# Varying an antibody Fv against the chaperone FliS

A methionine on a helix of FliS, a flagellar secretion chaperone from Gammaproteobacteria, marked the site studied here. Around it lay nonpolar side chains and glycines, bordered by charged residues and a loop.

Target sequence: MNSYSAVQNYASVKVHSGVESASPHRLIQMLFEGALERIAQAKGAMAQNQLARKGEMIGKAVAIVGGLQGSLNDKEGGDLANNLDNLYDYIIRRLTQANYENNPDYLDECGRLLGEIKSAWDAIANQV

Starting Fv: VH: QVQLQESGPGLVKPSQTLSLTCSFSGFTEVHDLNAIGWIRQPSGKGLEWLAYIFLDGMLAYNPSLKSRLTISKDTSKNQVSLKITSVTAADTAVYFCARADFFILDYWGQGTLVTVSS VL: DIQMTQSTSSLSASVGDRVTITCRASQRIYLNLAWYQQKPGKAVKLLIYYSFLLQSGVPSRFSGSGSGTDYTLTISSLQQEDFATYFCQQVRSIPTTFGQGTKLEIK

Predicted structure:
């Protein structure tokens, strides 16, 4: 994962789903946190055989990752911007697969990938 | 189980401040991206989003109305308040509060009518 | 601001019909779209989020689709309780905005 490119993509464009009274950086952090929390809840629901709750949590995670993907600057050209966009596509597909196959390993994979992206995002929190 | 209920003055005179309260209950799980939002619907018109207040206190206002809006919460009472200053007849509407989960309004109140009339 | 347009303000149909309601955004919204049902005297109900994901408790006869700027809500076999007004909402950017609504009436 190219964490510098991810930061450049978000920083060069106003956050499209942004909140005027909060920093764009914090809003993106909230999306990462929300997606990761929903994945953890889905895994817990899967372990407890709560299939309806599992599906709900996975659906919410998909929507949040879609919001992260939609916040990318399409005009940040080159392979780096495309790689992050493709990674979010992959995560959405894996989340959907985890739901259909009831497979917690796919949830773990998605959590690790999102966590890596979030870690890079968090690292610039104090750079003003 | 999740319930939201709006309360407001019913009638407000032009140039006054409109105050609304949303009382909510039944939320068994609370997430950082949960918020309470206000939406209004003037008679015969569409829905207009006004503001969100998030659990952590982050705020969002509709830019077209931002100078007139104040949203606040009282977590001890499970209440959220909205104030709209300098009201005119254009502020006559049904006002809804709703729970937002990542900006999607998954539970709504029944709405309360506010009429601005001299 | 992103404008949401529901070109049909009123639609007549019979129980059992397949009904499609459309919504167009003034720019791409990347599936960040929700559908709502509004009935007089009742709370507004979320049906669909992220263009195609069904909200918990919503009957499977409701479905959503679309991409780019063009989105649809489909009711596969209309029931008596489905006569209502339907709104789309974009959640791509602030201010979040709604279509003007499509009223579904008994033919």
């Amino acid at each position: 994962m190219n964490s510098y490119s991810a930061v450049q993509n978000y920083a060069s464009v106003k956050v499209h789903s942004g909140v005027e009274s909060a920093s764009p950086h914090r809003l993106i952090q909230m999306l990462f946190e929300g997606a990761l929390e929903r994945i953890a809840q889905a895994k817990g629901a899967m372990a407890q055989n709560q299939l309806a709750r599992k599906g709900e949590m996975i659906g919410k995670a998909v929507a949040i990752v879609g919001g992260l993907q939609g916040s990318l600057n399409d005009k940040e050209g080159g392979d780096l911007a495309n790689n992050l966009d493709n990674l979010y596509d992959y995560i959405i597909r894996r989340l959907t697969q985890a739901n259909y196959e009831n497979n917690p390993d796919y949830l773990d994979e998605c959590g690790r990938l999102l966590g890596e992206i979030k870690s890079a995002w968090d690292a610039i929190a104090n750079q003003v | 189980q999740v319930q939201l209920q709006e309360s407001g003055p019913g009638l407000v005179k032009p140039s006054q401040t409109l105050s609304l309260t949303c009382s909510f209950s039944g939320f068994t799980e609370v997430h950082d991206l949960n918020a309470i939002g206000w939406i209004r619907q003037p008679s015969g018109k569409g829905l207009e989003w006004l503001a969100y207040i998030f659990l952590d206190g982050m705020l969002a206002y509709n830019p077209s109305l931002k100078s007139r809006l104040t949203i606040s919460k009282d977590t001890s009472k499970n209440q959220v308040s909205l104030k709209i200053t300098s009201v005119t007849a254009a502020d006559t509407a049904v006002y809804f509060c709703a729970r937002a989960d990542f900006f999607i309004l998954d539970y709504w109140g029944q709405g309360t009518l506010v009429t601005v009339s001299s | 601001d992103i404008q949401m347009t529901q070109s049909t303000s009123s639609l007549s149909a019979s129980v059992g019909d397949r009904v499609t309601i459309t919504c167009r955004a003034s720019q791409r919204i990347y599936l960040n779209l929700a559908w709502y049902q509004q009935k007089p005297g009742k709370a507004v109900k979320l049906l669909i989020y992220y263009s195609f994901l069904l909200q918990s408790g919503v009957p499977s006869r409701f479905s959503g689709s679309g991409s780019g700027t063009d989105y649809t809500l489909t009711i596969s076999s209309l029931q008596q309780e489905d006569f209502a007004t339907y709104f789309c909402q974009q959640v791509r950017s602030i201010p979040t905005t709604f279509g003007q609504g499509t009223k579904l009436e008994i033919k």

All structures and binding effects described here were computed, and none was measured. Numbering runs sequentially along each chain and follows no antibody scheme.

At the start, heavy-chain Leu33, Phe54 and Met58 surrounded that methionine, target Met30, while the light chain covered target Gly59 to Gly70. Each variant was compared with the working design, the best one up to that point.

## Heavy-chain His31→Ala and light-chain Phe52→Tyr

In this variant, predicted binding was stronger than at the start. Alanine in CDR-H1 gave up histidine's hydrogen bonds to target Glu37 and Arg38, but neighboring heavy-chain Asp32 gained backbone hydrogen bonds to both. The CDR-L2 tyrosine grazed target Val62 and Ile92, where phenylalanine had made no lasting contact. Other contacts disappeared, including a salt bridge to target Arg26, so the cause of the gain was unclear. Both changes entered the working design.

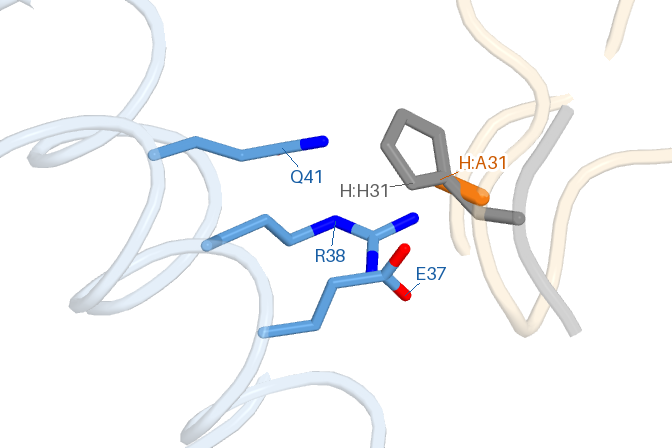
Heavy-chain His31→Ala beside target Glu37, Arg38 and Gln41, with the old side chain gray, the new one orange and target residues blue. The close-ups each come from a single predicted structure, whose polar contacts are dashed; the text goes by what most predictions agree on, which may be fewer bonds.

## Heavy-chain Phe102→Ala

The prediction was that Phe102→Ala left binding about unchanged. This CDR-H3 ring had touched target His16, Leu31, Ala63, Ile64 and Gly67, whereas alanine reached only Ile64. A side chain with many neighbors could evidently still be dispensable. The working design kept phenylalanine.

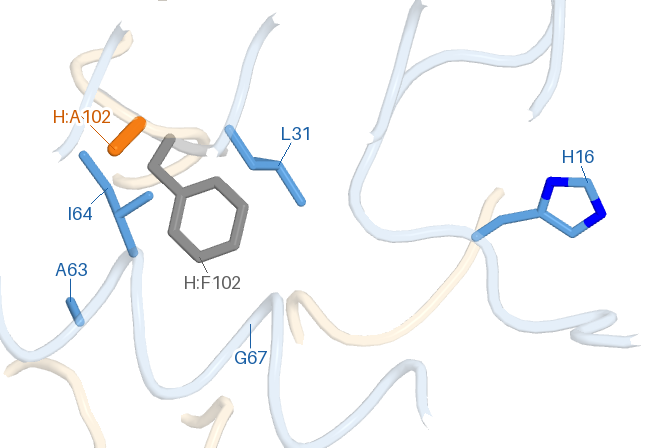
Heavy-chain Phe102→Ala among target His16, Leu31, Ala63, Ile64 and Gly67.

## Heavy-chain Leu33→Ile and Phe103→Ser

Carrying these changes, the Fv was predicted to bind more weakly than the working design. Isoleucine kept leucine's contact with target Met30 but lost target Leu31 and Ile64. Serine lost the ring's packing against target His16 and Val19, and the Fv shifted on the target. Poorer nonpolar coverage was a plausible cause, though either change could have been responsible. Both were dropped.

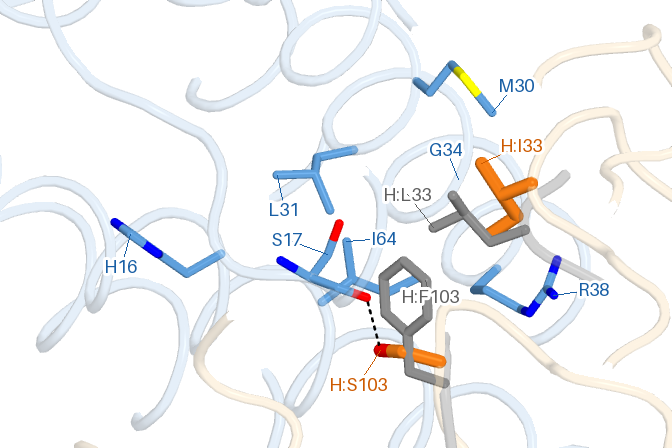
Heavy-chain Leu33→Ile and Phe103→Ser near target His16, Met30, Leu31 and Ile64.

## Heavy-chain Ile104→Tyr

In the Ile104→Tyr variant, the modelled bond with the target was stronger than in the working design. Old and new side chains at this CDR-H3 position both merely brushed target Ala63, so the contacts did not explain the gain. Tyrosine was carried forward.

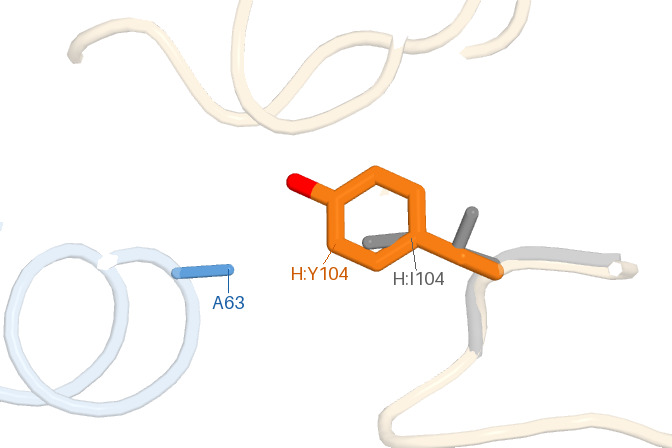
Heavy-chain Ile104→Tyr beside target Ala63.

## Heavy-chain Asp32→Tyr and Tyr61→Asn, light-chain Val91→Leu

These changes were expected to leave binding much as it was. Tyr32 removed a negative charge near target Glu33 and Glu37, hydrogen-bonded to target Arg26 and Glu33, and rested against Met30. Asn61, like the tyrosine before it, only skimmed the target. Leu91 lost a backbone hydrogen bond to target His16, and heavy-chain Lys66 lost its salt bridge to target Glu20. Gains and losses may have cancelled, and nothing was kept.

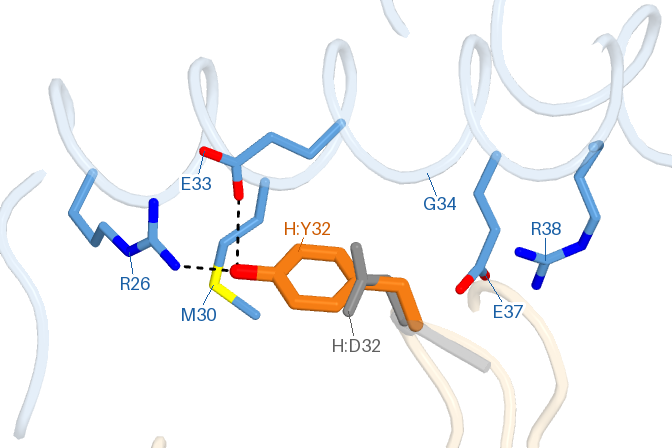
Heavy-chain Asp32→Tyr near target Arg26, Met30, Glu33 and Glu37.

## Heavy-chain Ala31→His and Phe102→Ala, light-chain Leu31→Lys

With these changes, the Fv was a stronger predicted binder than the working design. The restored histidine, whose ring can both donate and accept hydrogen bonds, again engaged target Glu37 and Arg38. Ala102 kept only target Ile64, and light-chain position 31 had no stable contact before or after.

Elsewhere, heavy-chain Asp32 exchanged its backbone hydrogen bonds and its closeness to the like-charged target Glu37 for a salt bridge with target Arg26. Heavy-chain Phe103 met target Leu27, and light-chain Asn32 bonded to the backbone of target Gly66. These rearrangements may have helped, but no single change could be credited. All three joined the working design.

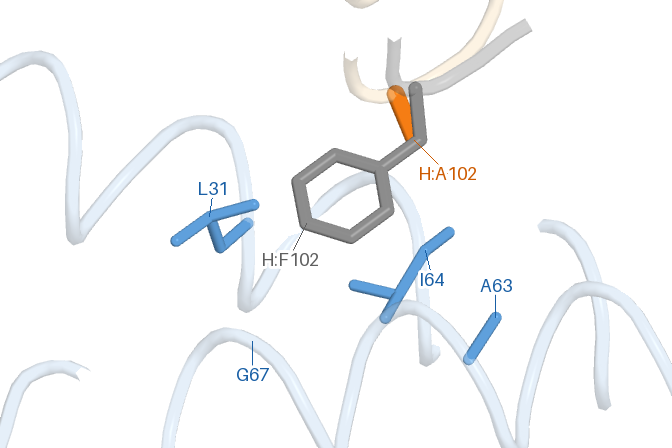
Heavy-chain Phe102→Ala among target Leu31, Ala63, Ile64 and Gly67.

## Light-chain Ser56→Val

In the Ser56→Val variant, computed binding was about as strong as in the working design. Valine in CDR-L2 reached target Glu56, which serine had not, while light-chain Ile94 lost target Gly18. Nonpolar contact with a charged residue may have offered little, and serine stayed.

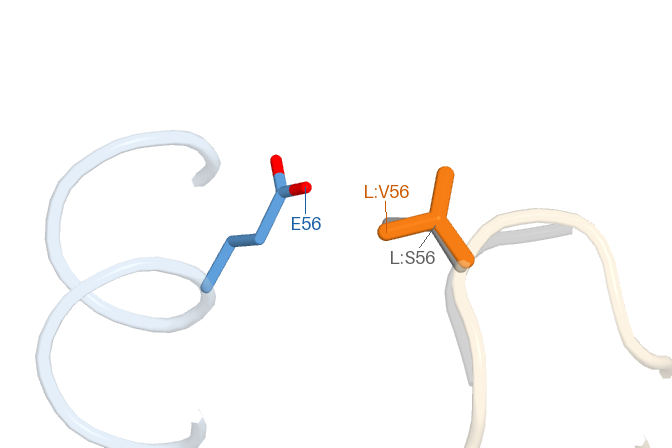
Light-chain Ser56→Val beside target Glu56.

## Heavy-chain Leu59→Val

Leu59→Val was predicted to make little difference. This CDR-H2 position lost its backbone pairing with target Glu20 but kept a backbone hydrogen bond to target Ser21. Contact through the main chain probably made the side chain less important. The change was set aside.

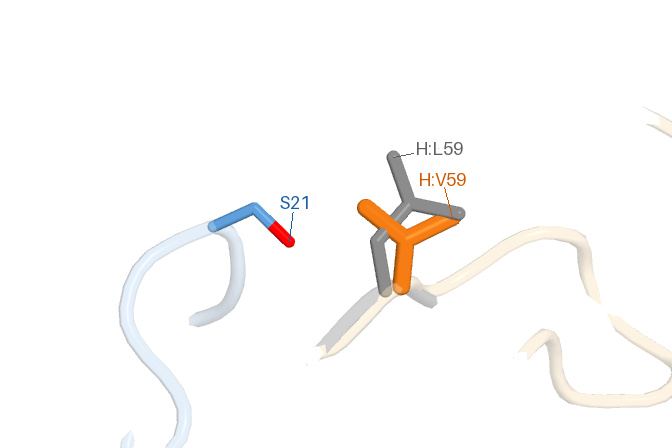
Heavy-chain Leu59→Val beside target Ser21.

## Heavy-chain Asp56→Asn, Leu59→Thr and Leu105→Phe

Carrying this set, the Fv was modelled as much the same binder as the working design. Neutral Asn56 lost the salt bridge to target Arg26, perhaps tolerably because heavy-chain Asp32 also paired with that arginine. Thr59 kept the bond to target Ser21 but not to Glu20, and position 105 stayed out of contact. None was adopted.

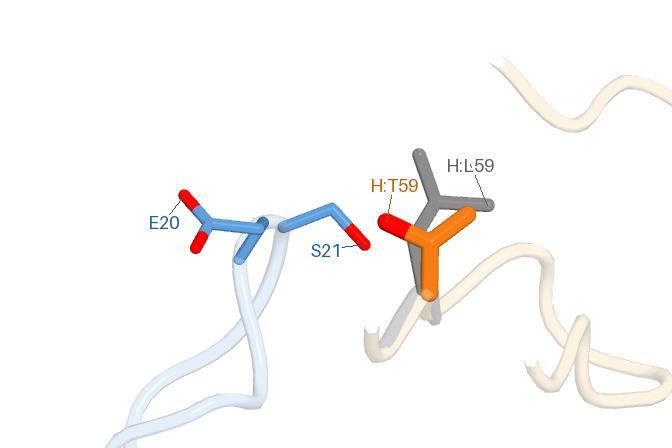
Heavy-chain Leu59→Thr beside target Glu20 and Ser21.

## Heavy-chain Asp56→Thr, light-chain Ser56→Lys and Arg92→Val

In this variant, predicted affinity roughly matched the working design's. Threonine gave up the salt bridge to target Arg26, and lysine only grazed target Glu56 despite their opposite charges. Valine still lay against target Gly70 but lacked arginine's hydrogen bonds to the Gly70 and Leu72 backbone. Those polar links seemed to add little, and the working design stood.

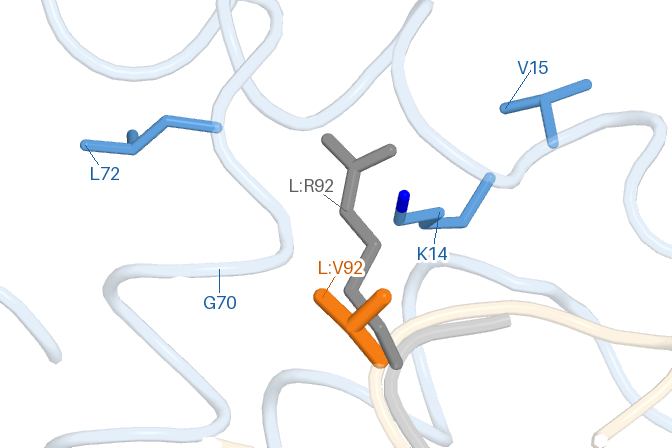
Light-chain Arg92→Val near target Lys14, Val15, Gly70 and Leu72.

## Light-chain Arg92→Ser

The expectation was that Arg92→Ser left binding about level. The short serine in CDR-L3 lost the hydrogen bonds to target Gly70 and Leu72 and scarcely reached Gly70. Made alone, this change was cleaner evidence that they contributed little, possibly because water could replace them. Arginine remained.

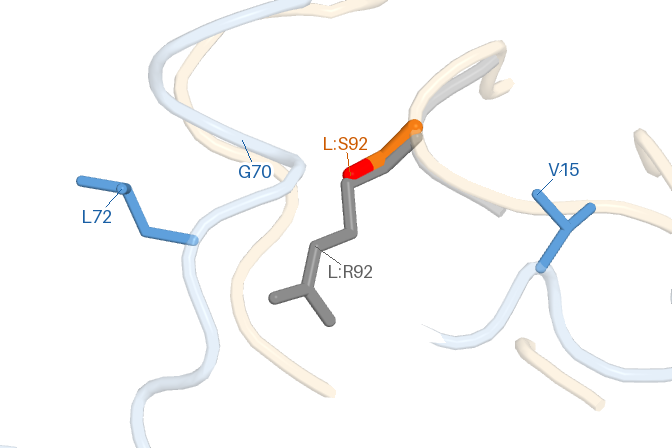
Light-chain Arg92→Ser near target Val15, Gly70 and Leu72.

## Heavy-chain Gly57→Pro and Phe103→His, light-chain Tyr50→His

With these changes, the Fv was computed to be a weaker binder than the working design. Proline, which has no backbone amide hydrogen, lost glycine's bond to target Ser21. His103 left target Leu27 and only brushed Leu31, while His50 kept target Ala63 and Gly66 but lost Val62. Smaller, more polar rings may have suited these nonpolar surfaces poorly, though the proline could also have been the cause. The variant was discarded.

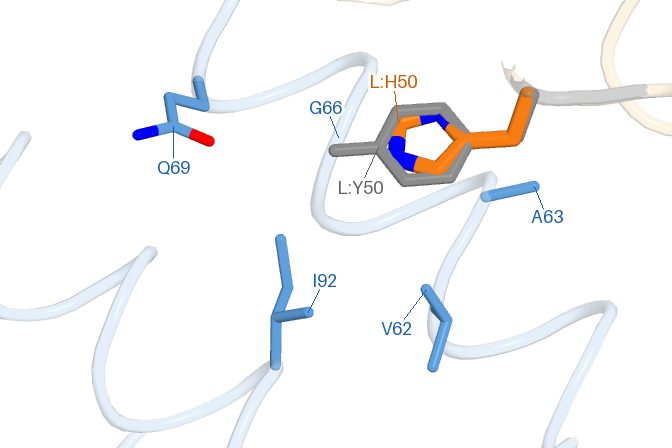
Light-chain Tyr50→His near target Val62, Ala63 and Gly66.

## Heavy-chain Phe103→Ala, light-chain Tyr30→Ser and Tyr50→Leu

In this variant, the predicted bond with the target was far weaker than in the working design. Ala103 lost target Leu27. Ser30 lost tyrosine's packing and hydrogen bond with target Asp74 and hardly met Gly70. Leu50 held target Val62 but not Ala63 or Gly66, and light-chain Asn32 lost its bonds to the target backbone.

Glycines leave flat patches on a helix that broad rings cover well, which may explain part of the cost of removing these aromatics together. None of the changes was kept.

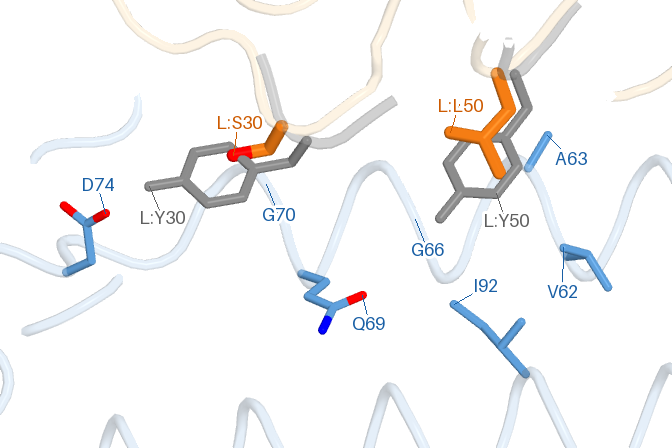
Light-chain Tyr50→Leu and Tyr30→Ser near target Val62, Ala63, Gly66, Gly70 and Asp74.

## Heavy-chain Leu59→Thr

On its own, Leu59→Thr was predicted to leave binding essentially unchanged. Threonine added a hydrogen bond to target Ser21 but lost the backbone pairing with target Glu20, possibly an even trade. Leucine was retained.

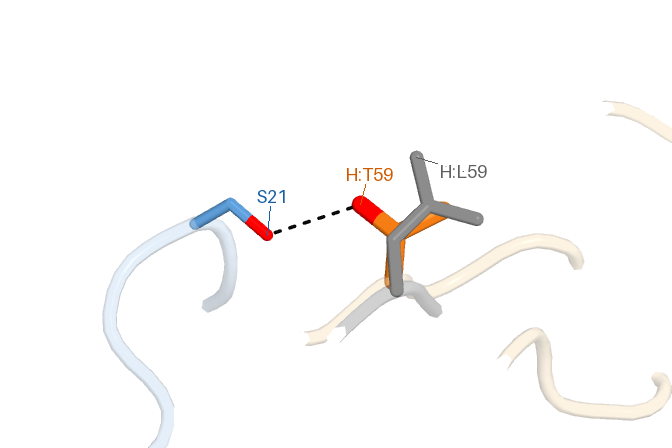
Heavy-chain Leu59→Thr beside target Ser21.

## Light-chain Asn32→Leu, Leu53→Ile and Ile94→Leu

Bearing these changes, the Fv was expected to bind much like the working design. Leu32 replaced hydrogen bonds to the backbone of target Gly66 and Gly67 with packing against Gly67. Ile53 kept target Gly59 and Val62, and Leu94 moved from target Gly18 to His16 and Val19. New packing may have offset the lost bonds. The set was not adopted.

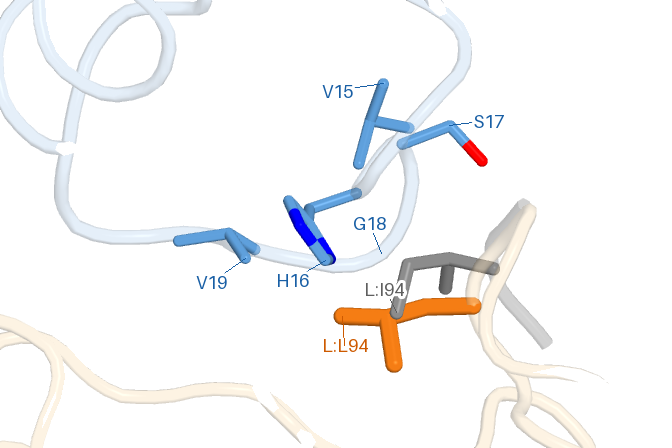
Light-chain Ile94→Leu along target Val15 to Val19.

## Heavy-chain Tyr61→Asn

In the Tyr61→Asn variant, modelled binding was about as strong as in the working design. Tyrosine had leaned on target Glu20, whereas asparagine only skimmed Gly18 and Glu20. This CDR-H2 ring apparently contributed little, but with no gain from replacing it, it stayed.

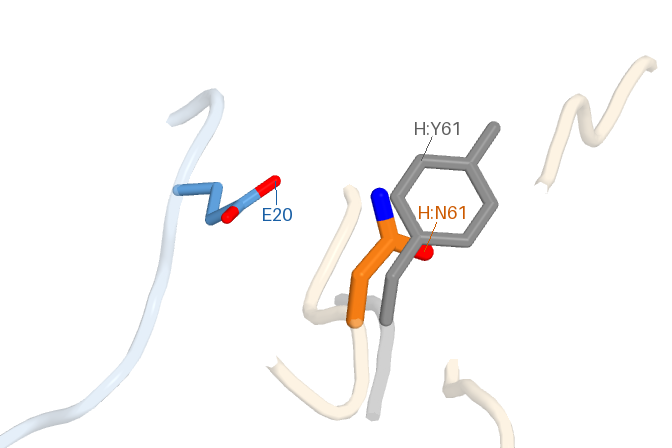
Heavy-chain Tyr61→Asn beside target Glu20.

## Light-chain Ile94→Leu

Ile94→Leu left computed binding about where it was. Leucine kept target Gly18 and added Val19, while light-chain Arg92 stopped packing against target Gly70. The target loop seemed to accept either isomer, and isoleucine remained.

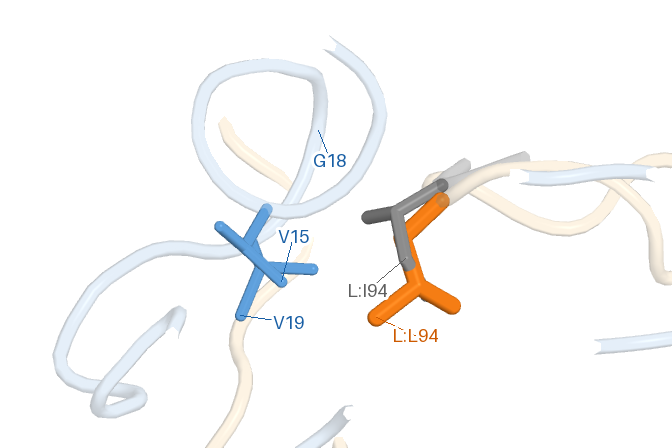
Light-chain Ile94→Leu near target Val15, Gly18 and Val19.

## The final design and what FliS wanted

The best design overall was the variant that introduced heavy-chain Ala31→His and Phe102→Ala with light-chain Leu31→Lys.

Final Fv: VH: QVQLQESGPGLVKPSQTLSLTCSFSGFTEVHDLNAIGWIRQPSGKGLEWLAYIFLDGMLAYNPSLKSRLTISKDTSKNQVSLKITSVTAADTAVYFCARADAFYLDYWGQGTLVTVSS VL: DIQMTQSTSSLSASVGDRVTITCRASQRIYKNLAWYQQKPGKAVKLLIYYSYLLQSGVPSRFSGSGSGTDYTLTISSLQQEDFATYFCQQVRSIPTTFGQGTKLEIK

It differed from the start by heavy-chain Phe102→Ala and Ile104→Tyr and light-chain Leu31→Lys and Phe52→Tyr. Its predicted binding was far stronger than the starting Fv's, and its interface was modelled with confidence.

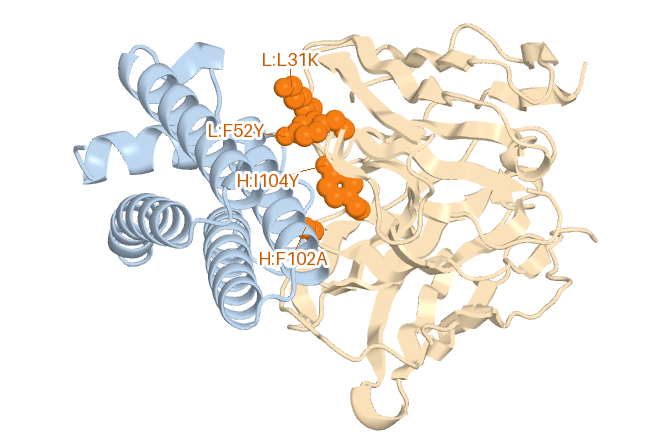
The final complex, with the target pale blue, the Fv pale orange and side chains that differ from the start as orange spheres.

The predictions favored nonpolar cover for target Leu27, Met30, Leu31 and Ile64, supplied by heavy-chain Leu33 and Phe103. They also favored light-chain Tyr30 and Tyr50 along the stretch from target Val62 to Asp74. Every variant with weaker predicted binding had replaced heavy-chain Phe103, although always alongside other changes. Tyrosine was preferred to isoleucine at heavy-chain 104, and alanine sufficed at 102.

At the charged border, heavy-chain His31 met target Glu37 and Arg38, though its own contribution was never isolated. Heavy-chain Glu29 paired with target Arg53, and heavy-chain Asp101 with target Arg38 and Lys60. Neither acid was varied, nor were heavy-chain Phe54 and Met58 against target Met30.

Heavy-chain positions 56, 59 and 61 and light-chain positions 56, 92 and 94 tolerated changes without predicted benefit. What the predictions disfavored were combinations that made the central aromatic side chains smaller or more polar, including one that also placed proline at heavy-chain Gly57.